The starting design is a nanobody that sits across strands and neighbouring helices of its target, an antibiotic biosynthesis monooxygenase from Eubacteriales. Everything said here about structures and binding comes from computational prediction, with nothing measured.

Target: MITINVLLKVKAEKEQDYLAFLDDMVQKSRQDDGCLFYDHFRNVKHHNEYIIVENWADDESVEKHNQTTHLKTFLEKIPAYLEEEIVLKISRS

Starting nanobody: DVQLQASGGGSVQAGGSLRLSCVASQNKTFRYGDGWYRQVPGSQRERVALILFGKPQYAGSVEGRFTISRDNAKNSIYLQMNNLKPEDSAVYYCRASYDEYYWGQGTQVTVSS

The predicted pose of the binder on its target:
């Protein structure tokens, strides 16, 4: 099982558009083959900070997800919403 | 342990090119969020180029001039640096996001006018 945590710090003025954009990507990603968990959460203490929590069956499932239109669109557009680069935390089990 | 070894730095005149290489000690190291950072003395390390889930992303100052690539058969990532400027002079570090962040030792790039 692959766990991917994506930490995001969102520009305050773009937060509403960010949330709508993310909701679409999350809904589509949950349907990807080998997706075991995919959801988006807000930091209760730092309201412009978010995390995407992802669980995948294996590396091949993540590679298939990486080829989807919804992930490619996310990677193309997400820099415009962020104050800084994303942070990745990856675990293997 | 994952170990990264960066190479390909050197001295070049402005307008020149260099190709940096970073090799990992273990197979399947370069998968999710791997790339190149640089640091000048007295400054923080800054992102230069990253392959994020297979999509290259670049700092604005290098976009159009630098190209990041990955060769999984060689357990390597590369940075092709074209049209180099004196402002690109720095120590360049590779980074891998395997199960935590791993850093190479750095390779010096010096661009003279």
């Amino acid at each position: 099982m692959i766990t991917i945590n994506v930490l995001l710090k969102v520009k305050a003025e773009k937060e509403q558009d960010y949330l709508a954009f993310l909701d679409d990507m999350v809904q589509k990603s949950r349907q990807d083959d080998g997706c075991l968990f995919y959801d988006h959460f807000r930091n209760v203490k730092h309201h412009n900070e978010y995390i995407i929590v992802e669980n995948w069956a294996d590396d091949e499932s993540v590679e298939k997800h990486n080829q989807t239109t919804h992930l490619k669109t996310f990677l193309e557009k997400i820099p415009a919403y962020l104050e800084e680069e994303i942070v990745l935390k990856i675990s293997r089990s | 342990d994952v170990q990264l070894q960066a190479s390909g730095g050197g001295s070049v005149q402005a307008g020149g090119s260099l190709r940096l290489s970073c090799v990992a000690s273990q197979n399947k190291t370069f998968r999710y969020g791997d790339g190149w950072y640089r640091q000048v003395p007295g400054s923080q390390r800054e992102r230069v180029a990253l392959i994020l889930f297979g999509k290259p992303q670049y700092a604005g100052s290098v976009e159009g001039r630098f190209t990041i690539s990955r060769d999984n058969a060689k357990n390597s990532i590369y940075l092709q640096m074209n049209n180099l400027k004196p402002e690109d002079s720095a120590v360049y570090y590779c980074r891998a996001s395997y199960d935590e962040y791993y850093w190479g030792q750095g390779t010096q790039v010096t661009v003279s006018s």

Numbering runs sequentially along each chain, without an antibody scheme. In CDR1, R31 forms a salt bridge with target E63, while Y32 lies against target I2, V62 and I90 and hydrogen-bonds to D59. In CDR2, L52 and F53 cover a largely hydrophobic target patch including I4, L75, I86 and L88, with the nanobody's K55 and Q57 also reaching L75. In CDR3, Y98 and Y101 lie along the target strand running from V87 to R92. Framework residues Y37 and R47 both engage target E85.

Trial 1 is L52Y, at a CDR2 leucine that touches target L75, I86 and L88. The variant ranks far worse than the start. It cannot be placed reliably on the target, so there are no new contacts to read. Probably a long, rigid ring with a polar tip does not fit the greasy space that leucine occupies.

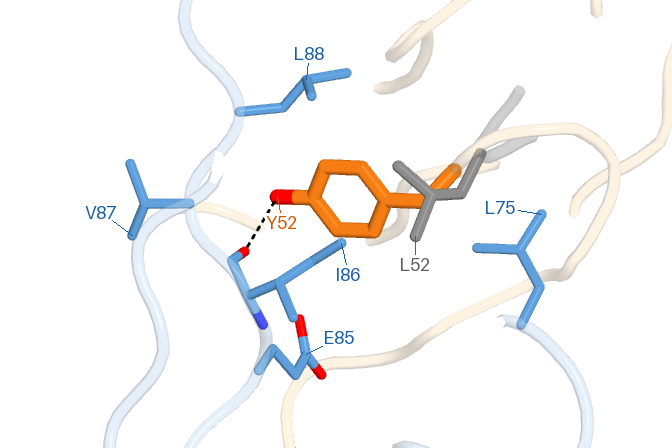
L52Y near target L75, I86 and L88, with the old side chain gray, the new one orange and target residues blue. These views use one predicted model apiece and draw its polar contacts as dashes; some don't hold up in repeat predictions, and the text doesn't count them.

Trial 2 makes Y98L in CDR3, where the tyrosine leans on target R92. This is a better predicted binder and becomes the incumbent, the design on which further mutations are made. Both L98 and its neighbour D99 now form main-chain hydrogen bonds with target I90, although L52 loses touch with target L88, and K55 with target E76. The smaller side chain may let the loop settle against the target strand.

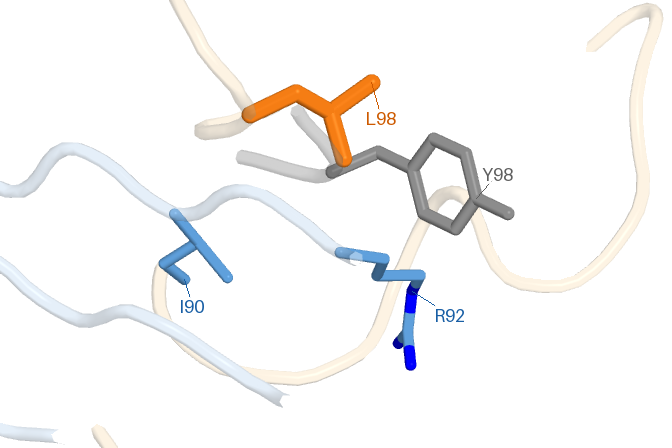
Y98L with target I90 and R92.

Trial 3, F53G, removes a CDR2 ring that in the incumbent contacts target I4, N66, L71, L75 and L88. The design ranks far worse, and the prediction finds no dependable binding mode. The ring spans strand and helix residues of the target, and glycine presumably leaves that space empty while loosening the loop.

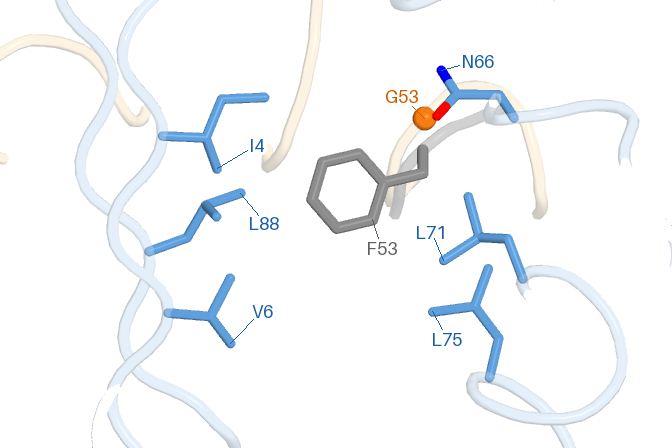
F53G laid onto the earlier design's pose, with target I4, N66, L71, L75 and L88.

Trial 4 puts isoleucine in place of the same ring, F53I, facing the same target patch. The result is a much poorer predicted binder, again with an uncertain placement. Hydrophobicity alone seems insufficient: isoleucine branches close to the backbone and has neither the reach nor the flat face of phenylalanine.

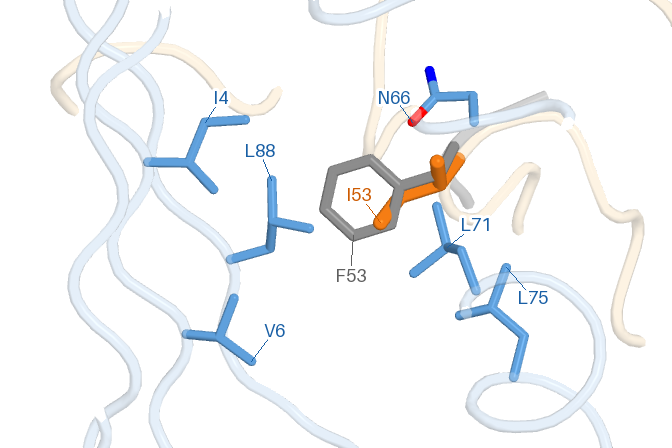
F53I with target I4, N66, L71, L75 and L88.

Trial 5 is K55V, at a CDR2 lysine resting against target L75. It ranks better and is carried forward. Valine keeps the L75 contact, and over in CDR1, Y32 picks up contacts with target I2 and I4 and a hydrogen bond to R92. A compact nonpolar group plausibly suits a leucine partner better than a flexible, charged one does.

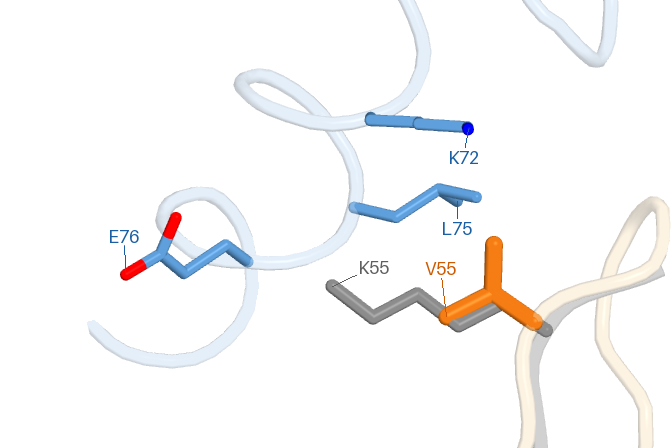
K55V with target K72, L75 and E76.

Trial 6 combines two CDR3 mutations, L98F/E100G. L98 bonds through its backbone to target I90, while E100 has no consistent partner on the target. Together they rank far worse, and the complex is no longer predicted with confidence. A ring at 98 might disturb the backbone pairing, or glycine might make the loop too mobile, but the two effects cannot be separated.

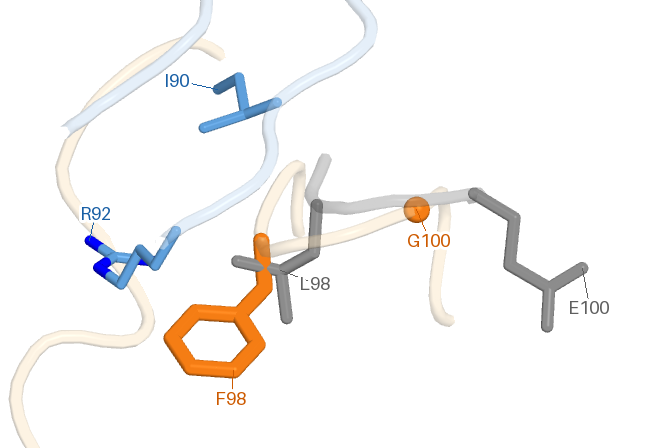
L98F/E100G with target I90 and R92.

Trial 7 returns to F53I, now in the presence of V55, with the phenylalanine touching target I4, L71, L75 and L88. Once more it is a far poorer predicted binder than the incumbent. No trustworthy pose emerges, which suggests that the nearby valine does not relieve the need for the ring.

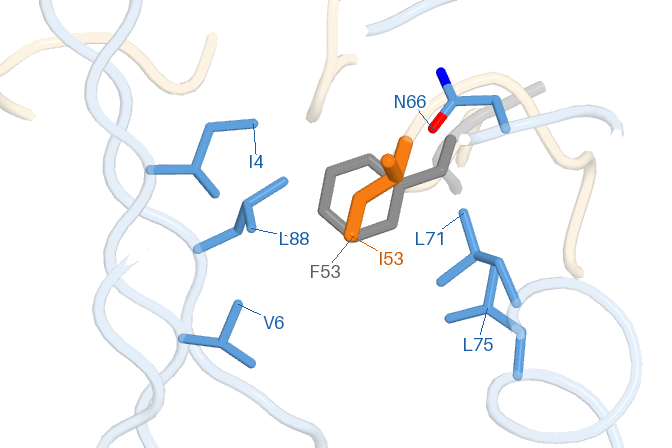
F53I in the V55 background, with target I4, L71, L75 and L88.

Trial 8, S97A, removes the hydroxyl from a CDR3 serine adjoining target L88. The variant ranks better and takes over as the incumbent. Alanine holds the same contact, and the nanobody's Y101 now rests against L88 as well. The likely advantage is that a methyl group beside a leucine carries no polar group in need of a hydrogen-bond partner.

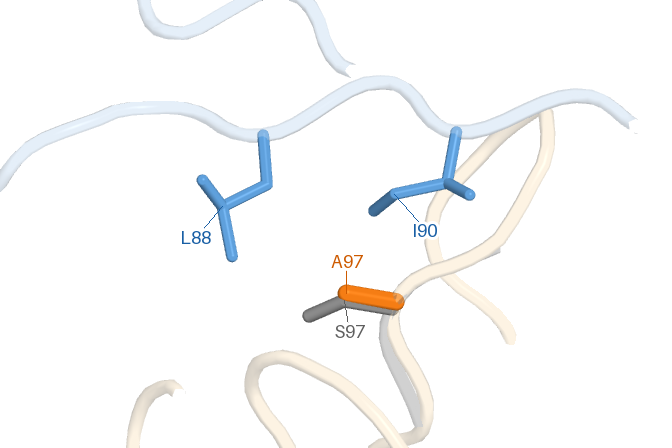
S97A with target L88 and I90.

Trial 9 is F53L, again replacing the ring that meets target I4, L71, L75 and L88. Its ranking is far worse. Leucine keeps the three target leucines and makes a backbone hydrogen bond to target N66, but it does not reach I4. Contacts also shift elsewhere, with the nanobody's K28 losing a salt bridge to target D59. Leucine appears to fill only part of the space that phenylalanine does.

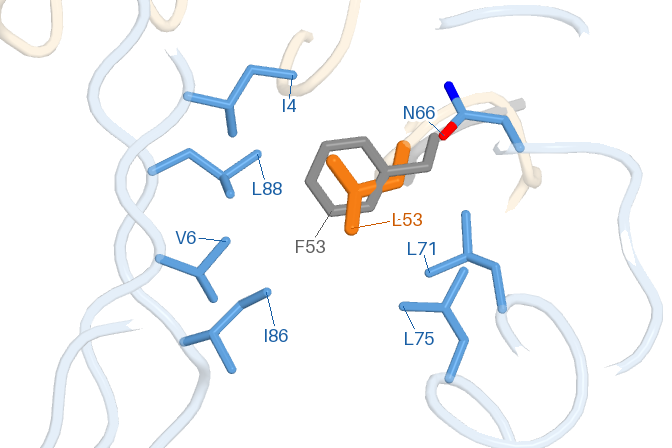
F53L with target I4, N66, L71, L75 and L88.

Trial 10 makes L98R, at the CDR3 residue whose main chain pairs with target I90. Predicted binding is much poorer. Arginine only grazes I90, the hydrogen bond is gone, and in CDR1, K28 parts from target D59 and R92. A long, positively charged side chain may be hard to accommodate on a stretch that also carries the target's K89 and R92.

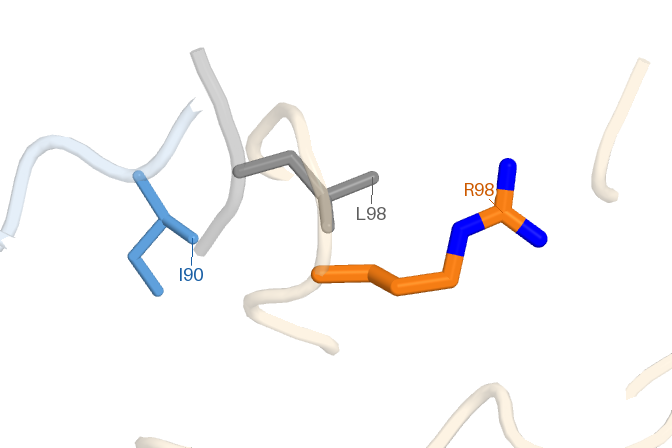
L98R with target I90.

Trial 11 moves one residue along to D99P, where the aspartate provides the other main-chain bond to target I90. This too ranks far worse. Proline makes little contact with I90, and K28 again lets go of target D59 and R92. Having no amide hydrogen and a constrained backbone, proline is probably unable to maintain the pairing.

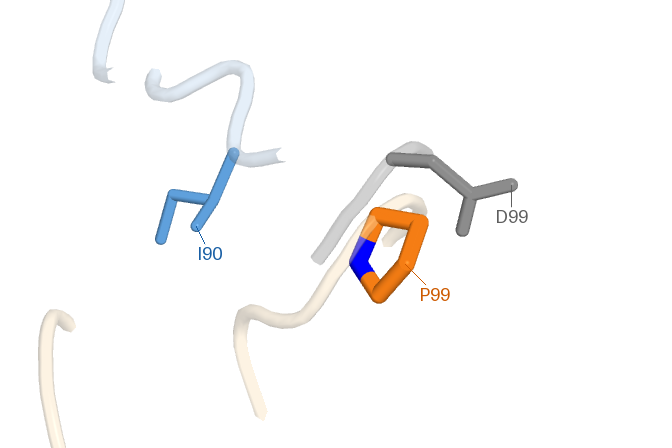
D99P with target I90.

Trial 12 is R31K in CDR1. In the incumbent, this arginine sits close to target R92, one positive charge beside another. The variant is a poorer predicted binder. Yet lysine touches target D59 and forms a salt bridge with E63, and Y32 gains a contact with target V62. These contacts look favourable and do not explain the decline.

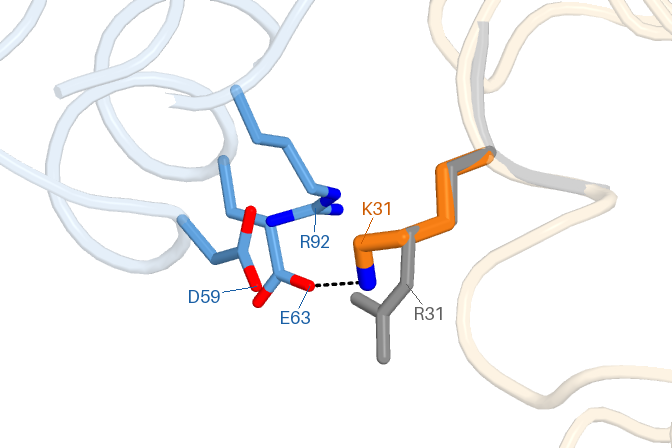
R31K with target D59, E63 and R92.

Trial 13, F53A, cuts the ring that touches target I4, L71, L75 and L88 back to a methyl group. It ranks far worse than the incumbent. Alanine contacts only target N66. New interactions appear, including V55 with target K72 and a salt bridge from the nanobody's R95 to target E85, but they apparently cannot make up for leaving the hydrophobic patch unfilled.

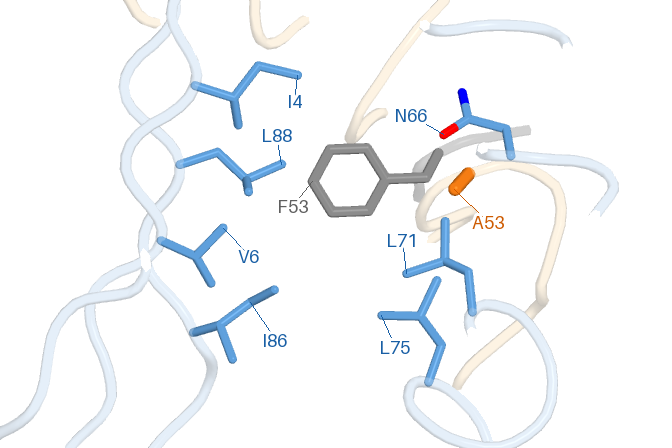
F53A with target I4, N66, L71, L75 and L88.

Trial 14 is Y101R. This CDR3 tyrosine lies over target V87 and L88 and hydrogen-bonds to the L88 backbone. The mutation gives a far poorer predicted binder, with no settled position on the target. Arginine can donate hydrogen bonds, but it likely lacks the rigid, nonpolar surface that suits these two residues.

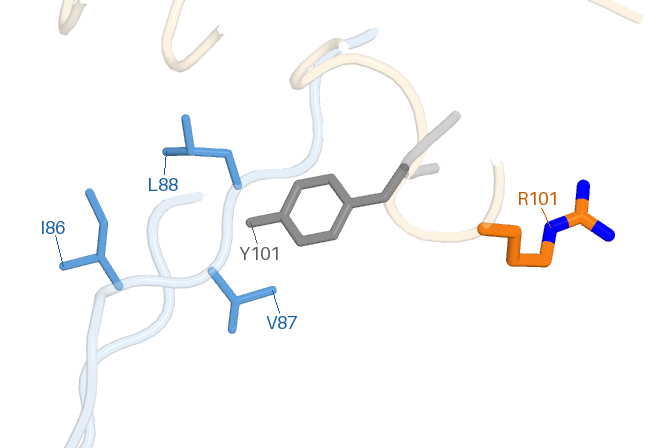
Y101R laid onto the earlier design's pose, with target I86, V87 and L88.

Trial 15, Y101H, replaces the same tyrosine over target V87 and L88 with another aromatic residue. It ranks far worse, and its placement is likewise unreliable. Histidine is shorter and more polar, so it may be unable to cover the side chains and reach the backbone at once, as tyrosine does.

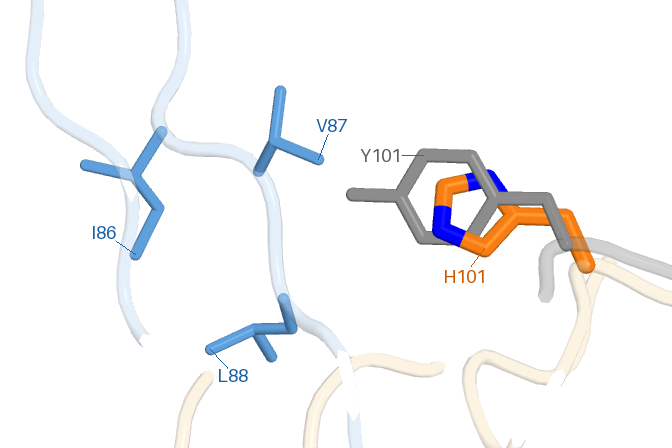
Y101H with target I86, V87 and L88.

Trial 16 makes D99I, at the aspartate paired through its main chain with target I90. The design ranks worse, though less severely than with proline. Isoleucine preserves the pairing and adds a backbone hydrogen bond to target K89, which also forms a salt bridge with the nanobody's E100. Meanwhile, K28 loses target D59, and Y32 trades target I2 and I4 for D59 and V62. The contacts give no clear cause, though aspartate may simply suit this positively charged stretch better.

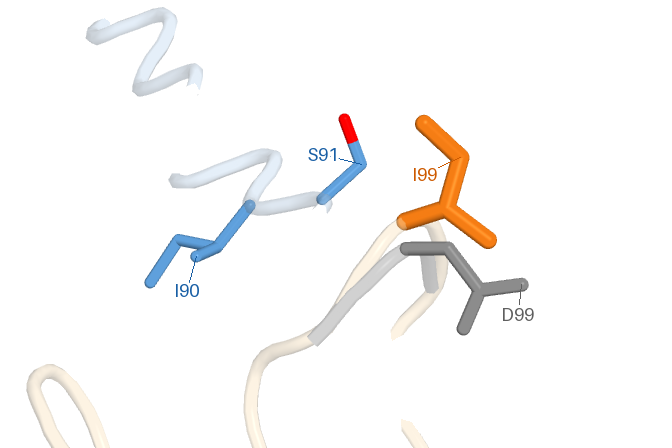
D99I with target I90 and S91.

Trial 17 changes two CDR1 residues, K28D/R31S. K28 forms a salt bridge with target D59 but also presses against target R92, and R31 lies near that same arginine. The pair ranks better and becomes the incumbent. D28 makes a backbone hydrogen bond to R92, and S31 touches target I90. Y32 gives up target I2, I4 and R92 for a hydrogen bond to D59 and contact with V62. Relief of repulsion around R92 is a reasonable explanation, but neither mutation is tried alone, so the credit belongs to the pair.

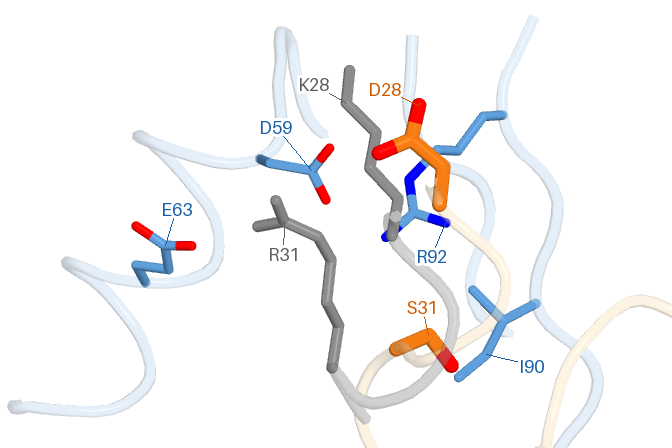
K28D/R31S with target D59, E63, I90 and R92.

The best design overall therefore carries K28D/R31S/K55V/S97A/Y98L. It ranks far better than the start, and its interface is predicted with confidence.

Final nanobody: DVQLQASGGGSVQAGGSLRLSCVASQNDTFSYGDGWYRQVPGSQRERVALILFGVPQYAGSVEGRFTISRDNAKNSIYLQMNNLKPEDSAVYYCRAALDEYYWGQGTQVTVSS

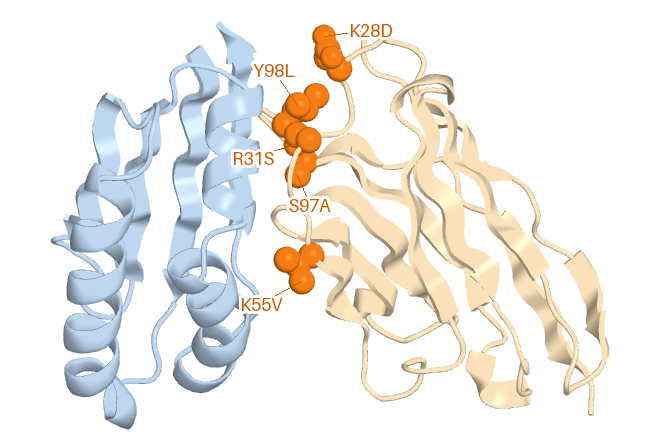
The final complex, with the target pale blue, the nanobody pale orange and the side chains that differ from the start as orange spheres.

For this target, the predictions favor a well-fitted hydrophobic CDR2. Phenylalanine at binder position 53 spans target I4, N66, L75 and L88, and every smaller replacement tried ranks far worse. Beside it, leucine is preferred to tyrosine at 52, against target L75 and I86, and valine to lysine at 55, against L75.

In CDR3, they favor main-chain pairing with target I90, supported by leucine at 98 and aspartate at 99. Tyrosine or arginine at 98 and proline or isoleucine at 99 are best avoided. Alanine is preferred to serine at 97, and position 101 calls for tyrosine, which covers target V87 and L88 and bonds to the backbone; neither arginine nor histidine substitutes.

In CDR1, the predictions favor aspartate at 28 together with serine at 31 over two positive charges near target R92. The binder's Y32, against target D59, V62 and I90, and Y37, bonded to target E85, complete the interface, although neither is tested by mutation. Extra salt bridges are no guarantee of better predicted binding here, and the favoured designs are those that keep the aromatic contacts and the backbone pairing intact.